An arginine, set in a loop between a cysteine and a glutamate, is the landmark of this site on Protein yippee-like from Mesangiospermae. The binder is an antibody Fv. Every structure and effect on binding described here comes from computer modelling, with nothing measured.

Target: MAEVVGPRIYSCYNCRNHVCLHDDIISKAFQGRHGRAFLFSHAMNIVVGPKEDRQLMTGLHTVADIYCGDCREVLGWKYERAYEETQKYKEGKFIFEKSKITKENW

Starting design: VH: EVQLVQSGAEVKKPGASVKVSCKASGYTFTRGALYWVRQAPGQGLEWIGEIIPRPEKTNFNEKFKSRATLTVDTSTSTAYLELSSLRSEDTAVYYCARLGSPYYWGQGTLVTVSS VL: DIQMTQSPSSLSASVGDRVTITCKASQNIYTTLAWFQQKPGKAPKGLIYSATRLQSGVPSRFSGSGSGTDFTLTISSLQPEDFATYYCQQSGSTVITFGQGTKVEIK

Computed backbone of the complex, before any changes:
């Protein structure tokens, strides 16, 4: 019988606070300020910052930076609104930059 | 060996301002945030605000927002709290602390406001 | 703002007793909760961060539990040096708030 392993957790790179789960990845095909970024359906232990409009390669979006709830490091952003119909799947979803998260024990 | 060392005690008159320093060592100052807390005699802890050194950003308790200024000097790894328009009820010990995991606190700075 | 309510406000206990202090958040803060100990005339000292993680150098008789809105600090066997006031703190929003404190007195 295979050993049962708990969820695959990503933690904040600075303070190791648990912020998202590997199983919540929607897409690995994103770019952030510091390289690759992953789109997640859910986030935990984060603080959402002020909303701002940004013109991205995929059109106008309203986004908010997300901060680690324990240490305030910027970890990525949340899509608050997407104005292009093809981009609306991002709404309510979270980008974590790969360089800002680390695997917790897996 | 994270240390936060604060400036010395202050005695001020009502209407004056005070500037408290907090020199940090033992960690990368630009990672994470520092916050300021005060404690009036016999009272609990009251959060004043925080400063994130990079990108430089502040968040405040609404009670203090109009009178408090938080700044950092990253070249000296020092954070500052300035509180203006002092009143007697501002008499307290003022602490800086490193927000994060784990937490580290400065030794406190007594500010006494008396007429 | 997120309100943090500690219970009880004070307690008296004997050396060796199990002490439980609770902290309730007015909104879900996941595990963005810390516990601090403060002795008279001293700065607060970190005990627990991320709700359950013991800070280095803190005795193992201290433990934290909970997530969401309901959190507990436990001292499994109270020692004379544990006379202090204990605070919880949430950092799950841009405005940080503390509980009102729990004073622990040794009988």
């Amino acid at each position: 019988m295979a050993e049962v392993v708990g969820p695959r957790i990503y933690s904040c790179y600075n303070c190791r606070n648990h912020v998202c789960l590997h199983d919540d990845i929607i897409s690995k095909a994103f770019q952030g300020r510091h390289g690759r970024a992953f789109l997640f359906s859910h986030a935990m232990n984060i603080v959402v910052g002020p909303k701002e409009d940004r013109q991205l390669m995929t059109g106008l979006h309203t986004v908010a930076d997300i901060y680690c709830g324990d240490c305030r490091e910027v970890l990525g952003w949340k899509y608050e609104r997407a104005y292009e119909e093809t981009q609306k799947y991002k709404e309510g979803k979270f980008i974590f930059e790969k360089s800002k998260i680390t695997k917790e024990n897996w | 060996e994270v240390q936060l060392v604060q400036s010395g005690a202050e005695v001020k008159k009502p209407g004056a301002s005070v500037k408290v320093s907090c020199k940090a060592s033992g960690y990368t100052f630009t990672r994470g945030a520092l916050y300021w807390v005060r404690q009036a005699p016999g009272q609990g802890l009251e959060w004043i605000g925080e400063i994130i050194p990079r990108p430089e950003k502040t968040n405040f308790n609404e009670k203090f927002k109009s009178r408090a200024t938080l700044t950092v000097d990253t070249s000296t790894s020092t954070a500052y709290l300035e509180l203006s328009s002092l009143r007697s009820e501002d008499t307290a010990v003022y602490y800086c602390a490193r927000l994060g995991s784990p937490y580290y606190w400065g030794q406190g700075t007594l500010v006494t406001v008396s007429s | 703002d997120i309100q943090m309510t500690q219970s009880p406000s004070s307690l008296s206990a004997s050396v060796g007793d199990r002490v439980t202090i609770t902290c309730k958040a007015s909104q879900n803060i996941y595990t963005t909760l810390a516990w601090f100990q403060q002795k008279p005339g001293k700065a607060p000292k970190g005990l627990i961060y991320s709700a359950t993680r013991l800070q280095s150098g803190v005795p193992s008789r201290f433990s934290g539990s909970g997530s969401g809105t309901d959190f507990t600090l436990t001292i499994s066997s109270l020692q004379p040096e544990d006379f202090a006031t204990y605070y919880c703190q949430q950092s799950g929003s841009t405005v940080i708030t503390f509980g009102q404190g729990t004073k622990v007195e040794i009988k």

Numbering is sequential along each chain. Binder residues carry VH or VL, and all others belong to the target. At the outset, that arginine, R72, forms a salt bridge with VH E50, and the starting design is the running best.

What does VL S50D + VL I96L do, when the serine hydrogen-bonds to D70 and the isoleucine grazes R72?

Prediction: Affinity is expected to fall sharply, and no reliable pose emerges. A carboxylate facing D70 would probably repel it, though the leucine may contribute.

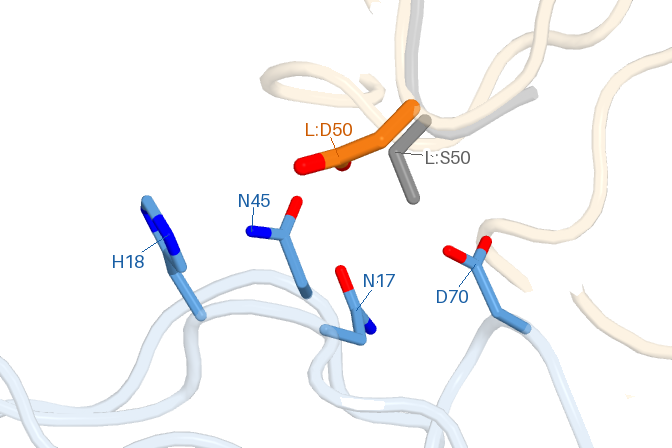
VL S50D on the earlier pose near N45 and D70, with the old side chain gray, the new orange and target residues blue. Throughout, dashed lines are the polar contacts of just the one model drawn; the discussion ignores those that don't recur across predictions.

How does VH R31Q + VH G32L + VH L99K + VL R53K fare? VH R31 rests on Y13, N14 and E73, the VH G32 backbone bonds to E73, and VH L99 packs against R72. VL R53 bonds to R16 and H18 and pairs with E104.

Prediction: It scores far below the running best, with no dependable pose. Lysine beside R72 could be repelled, but no single change can be blamed.

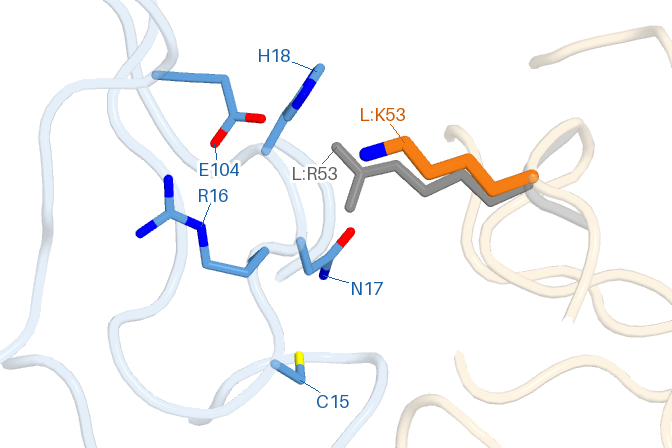
VL R53K on the earlier pose, near R16, H18 and E104.

What follows from VH K57R + VL T94L, where the lysine lies against Y67 and the threonine brushes V47 and R72?

Prediction: Predicted affinity is higher, and both changes are kept. VH R57 hydrogen-bonds to Y67 and reaches P50, while VL L94 packs against V47. Arginine's broad tip and leucine's nonpolar bulk plausibly suit these strand residues.

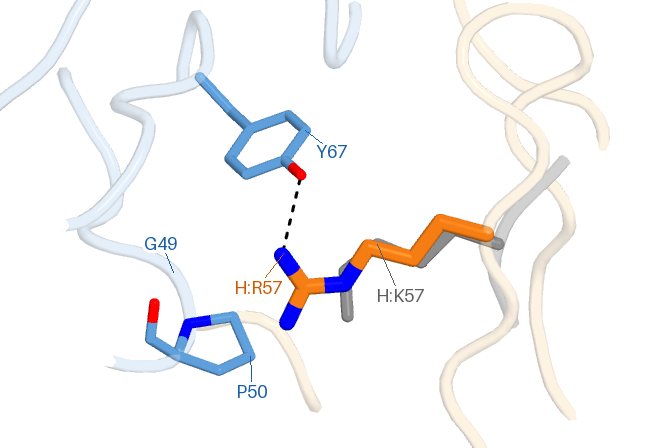
VH K57R beside P50 and Y67.

VL S91 hydrogen-bonds to the G69 backbone and, through its own backbone, to R72, while VL G92 skims V47. What happens with VL S91K + VL G92M?

Prediction: Predicted binding is reduced. The lysine forms a salt bridge with D70, but the G69 bond disappears, as does the bond from VL S50 to D70. The methionine only grazes I46 and V47. The new charge pair may not repay the bonds it displaces.

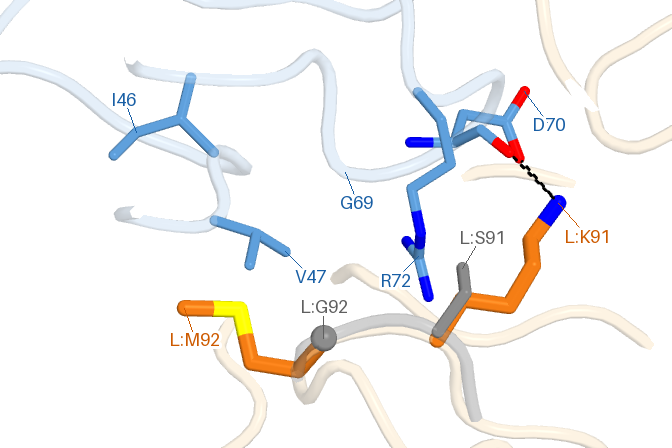
VL S91K + VL G92M near V47, G69, D70 and R72.

Where does VH R57K + VL L94P lead, given that the arginine contacts P50 and Y67 and the leucine V47?

Prediction: The variant is inferior by the score. Proline still meets V47, but lysine scarcely reaches Y67, so the lost hydrogen bond and packing are a likely cost.

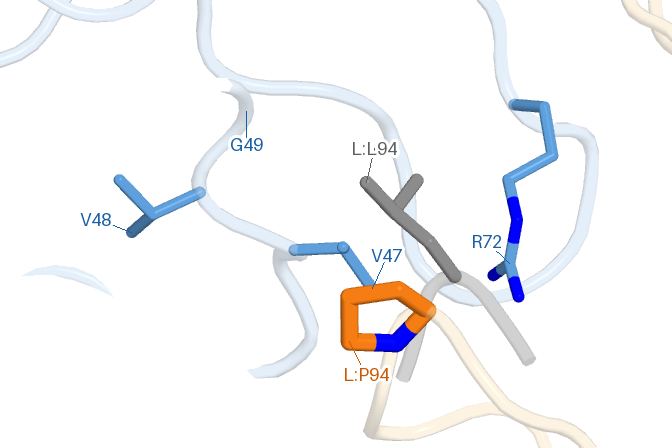
VL L94P beside V47 and R72.

And what if those residues, still against P50, Y67 and V47, become aromatic in VH R57Y + VL L94Y?

Prediction: Predicted affinity is lower. VL Y94 spreads across V47, G49 and Y67, while VH Y57 retains only P50. Wider packing apparently does not replace arginine's hold on Y67.

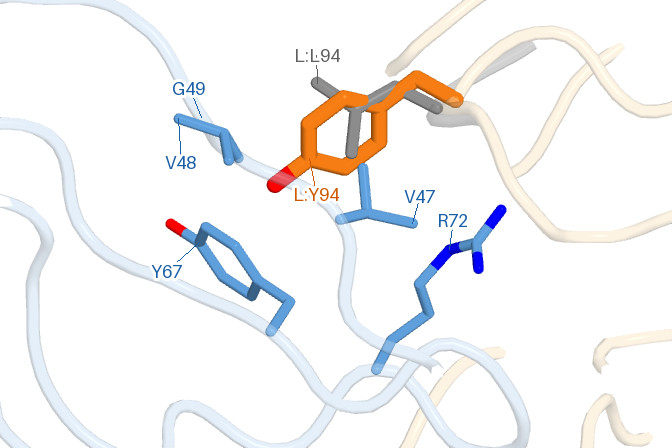
VL L94Y near V47, G49 and Y67.

VH G100 makes a backbone-to-backbone bond with D70, and VL G92 lightly touches V47. What comes of VH G100R + VL G92F?

Prediction: The pair is expected to reduce affinity greatly, and the pose becomes uncertain. Either glycine may provide a close approach or backbone shape that a large side chain prevents.

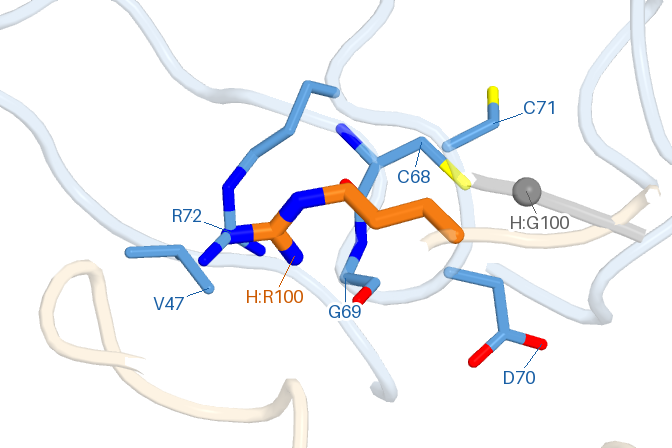
VH G100R on the earlier pose, near D70, C71 and R72.

What is the effect of VL Y30L + VL S91A, replacing a tyrosine against M44 and N45 and the serine bonded to G69 and R72?

Prediction: This step scores below the running best. Alanine keeps the backbone bond to R72 but has no hydroxyl for G69. Leucine hardly meets N45, and VL T31 loses its bonds there. Either polar loss could matter.

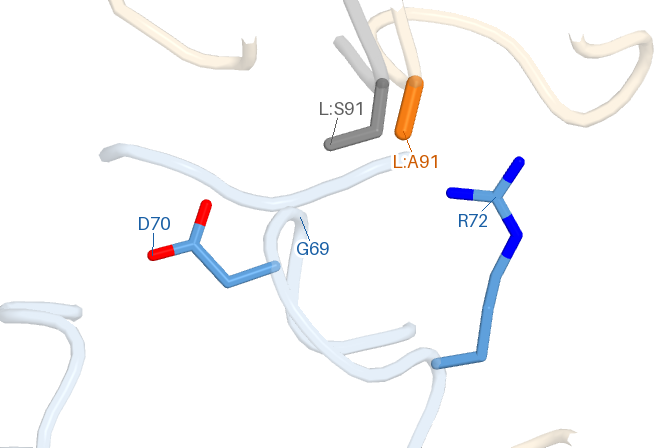
VL S91A beside G69, D70 and R72.

VL I29 brushes N45, and VL T32 sits against N45 and G69. How does VL I29P + VL T32R compare?

Prediction: Predicted binding is reduced. The arginine bonds to the G69 backbone and pairs with D70, while the proline makes no lasting contact. The pose shifts, and VH G32 and VH A33 lose backbone bonds to E73 and C71, suggesting that a local gain disturbs the wider fit.

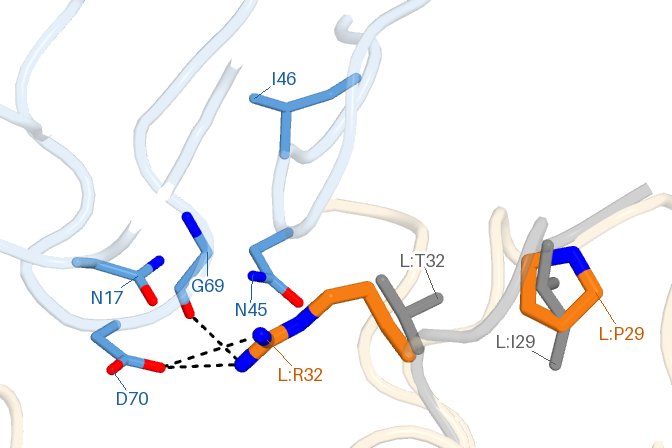
VL T32R + VL I29P near N45, G69 and D70, with the old binder laid onto the new pose.

What about VH G32D + VL S91T, where the glycine backbone bonds to E73 and the serine to G69 and R72?

Prediction: The changes are expected to enhance affinity and join the running best. Threonine preserves both of serine's bonds. The aspartate only grazes N14, but VH R54 gains a bond to Y13 and a salt bridge with E73. Other contacts are lost, including that of VH A33 with C71, so the source of the gain is unclear.

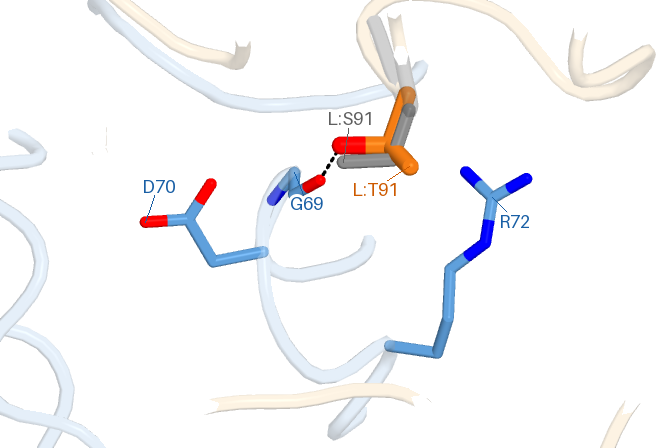
VL S91T beside G69, D70 and R72.

With VH R57 bonded to Y67 and VL T32 against N45 and G69, what does VH R57K + VL T32D bring?

Prediction: Predicted affinity is much lower, with no trustworthy pose. Aspartate close to D70 may add repulsion to lysine's poorer hold on Y67.

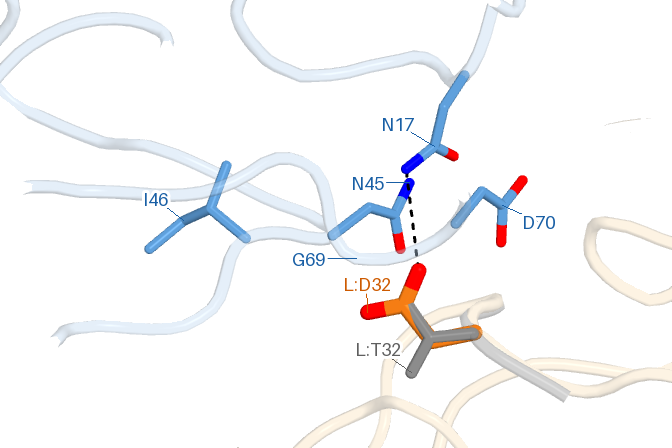
VL T32D near N45, G69 and D70.

VH L99 now packs against C71 and R72, and VL Y30 against M44 and N45. What results from VH L99F + VL Y30T?

Prediction: By the score, it is inferior. Phenylalanine extends to D70 and threonine hydrogen-bonds to N45, while VL R53 loses its bond to H18. These contacts do not readily explain the decline.

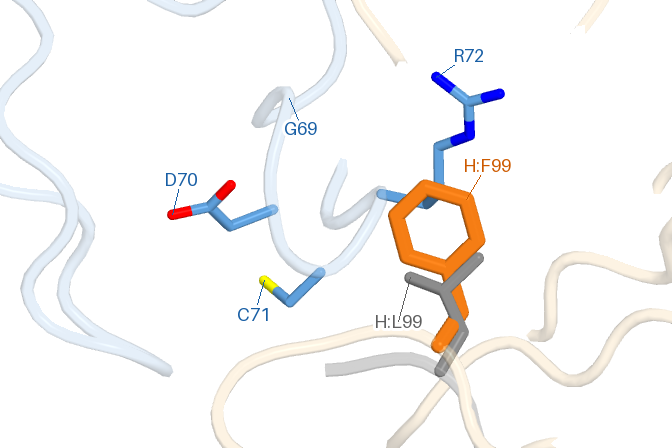
VH L99F against D70, C71 and R72.

How does the interface take VH A33E + VH R57E, when the alanine lies against R72 and the arginine bonds to Y67?

Prediction: It scores far below the running best and yields no convincing pose. Glutamate may be too large for the alanine's place, and the one at VH 57 could be repelled by D65.

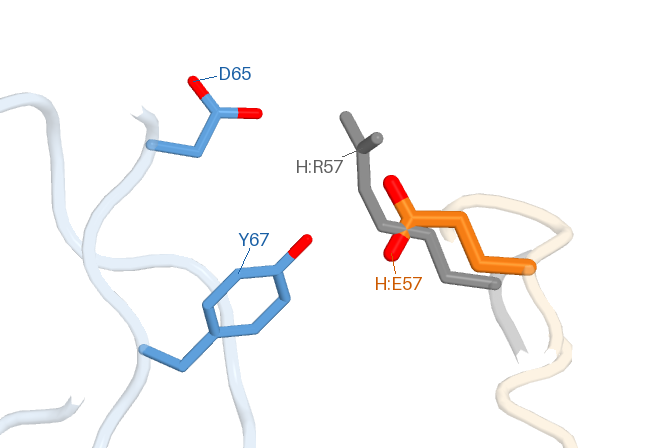
VH R57E on the earlier pose, near D65 and Y67.

What if VH L99E + VL Y30K puts charges where leucine meets C71 and R72 and tyrosine meets M44 and N45?

Prediction: Predicted binding is reduced. Glutamate packs against the same residues without forming a salt bridge to R72, and lysine finds no stable partner. VH R57 also loses its bond to Y67. Burying an unpaired charge may be costly.

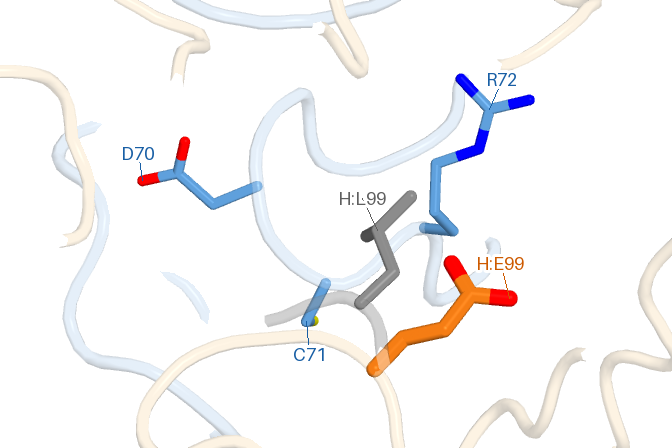
VH L99E beside D70, C71 and R72.

VH R31 bonds to N14, VH I52 touches Y67 and R72, VH N59 has no steady partner, and VH L99 lies against C71 and R72. What does VH R31K + VH I52M + VH N59F + VH L99I do?

Prediction: The set is superior by the score and is carried forward. Phenylalanine packs against Y67, methionine against E73, and isoleucine against C71 and R72, while lysine just brushes E73. VH R57 gains a bond to the R72 backbone, and VH R54 loses its bonds to Y13 and E73. Aromatic packing on Y67 is a plausible benefit, though no change is tested alone.

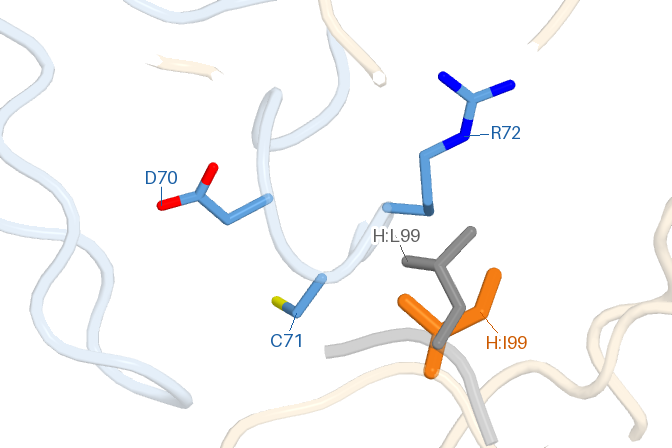
VH L99I beside D70, C71 and R72.

What happens with VL Y30N + VL Y49S, where the first tyrosine covers M44 and N45 and the second, in the framework, grazes C15?

Prediction: Predicted binding is improved, and this becomes the running best. Asparagine touches M44 and N45 only lightly, and serine makes no steady contact. VL R53 trades its H18 bond for one to the C15 backbone. Removing a ring may give it room, but the contacts leave the gain largely unexplained.

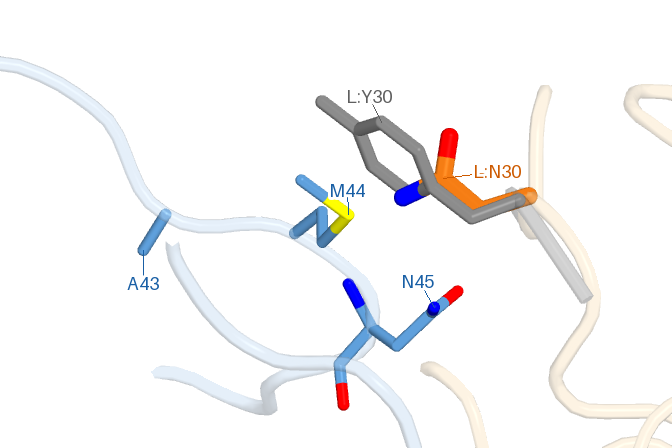
VL Y30N near M44 and N45.

VL T32 rests on N45 and G69, while VL L94 packs against V47 and bonds through its backbone to R72. How does VL T32L + VL L94P fare?

Prediction: Predicted affinity is far lower. Both positions keep their contacts, but VL T31 loses its backbone bond to N45, and VH R57 comes close to the like-charged R72. Leucine's bulk or proline's rigidity may strain the fit, though the size of the drop is hard to explain.

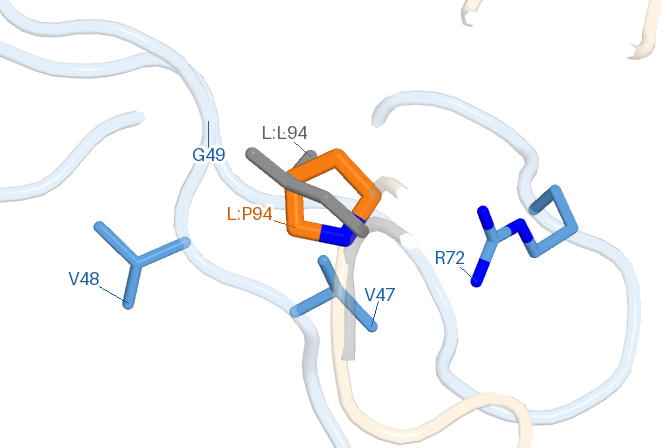
VL L94P near V47 and R72.

The best design overall comes from the VL Y30N + VL Y49S step. It also carries VH R31K + G32D + I52M + K57R + N59F + L99I and VL S91T + T94L. It scores far above the start, with a confidently modelled interface.

Final design: VH: EVQLVQSGAEVKKPGASVKVSCKASGYTFTKDALYWVRQAPGQGLEWIGEIMPRPERTFFNEKFKSRATLTVDTSTSTAYLELSSLRSEDTAVYYCARIGSPYYWGQGTLVTVSS VL: DIQMTQSPSSLSASVGDRVTITCKASQNINTTLAWFQQKPGKAPKGLISSATRLQSGVPSRFSGSGSGTDFTLTISSLQPEDFATYYCQQTGSLVITFGQGTKVEIK

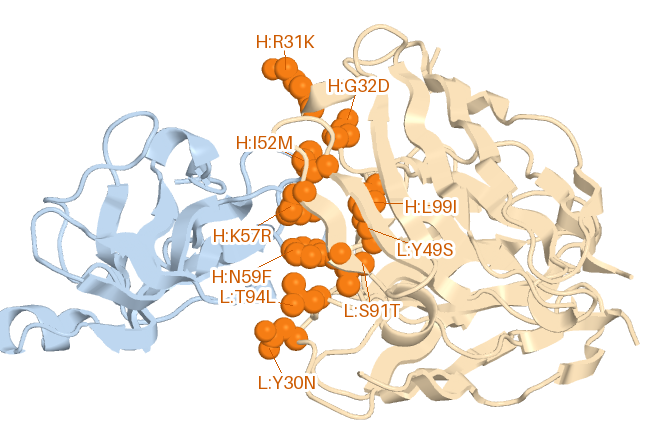
The whole final complex, with the target pale blue, the binder pale orange and side chains that differ from the start as orange spheres.

The predictions favor a binder built around R72, with a carboxylate at VH 50, aliphatic packing from VH I99 and VL I96, and backbone bonds from VL 91, 93 and 94. Small hydroxyl side chains suit the neighboring loops: threonine at VL 31 and 32 for N45, threonine at VL 91 for G69, and serine at VL 50 for D70. On the strands, the favored combination sets VH R57 and VH F59 against Y67 and VL L94 against V47, while VL R53 holds the backbone of C15 and R16.

Since changes always come in groups, the cautions are inferences. The predictions disfavor acids facing D70, long basic side chains reaching for it from VL 32 or 91, charged or aromatic residues at VH 99, proline at VL 94, and bulk in place of VH G100 or VL G92. They favor preserving the close fit around G69 to R72 over adding a salt bridge that disturbs it.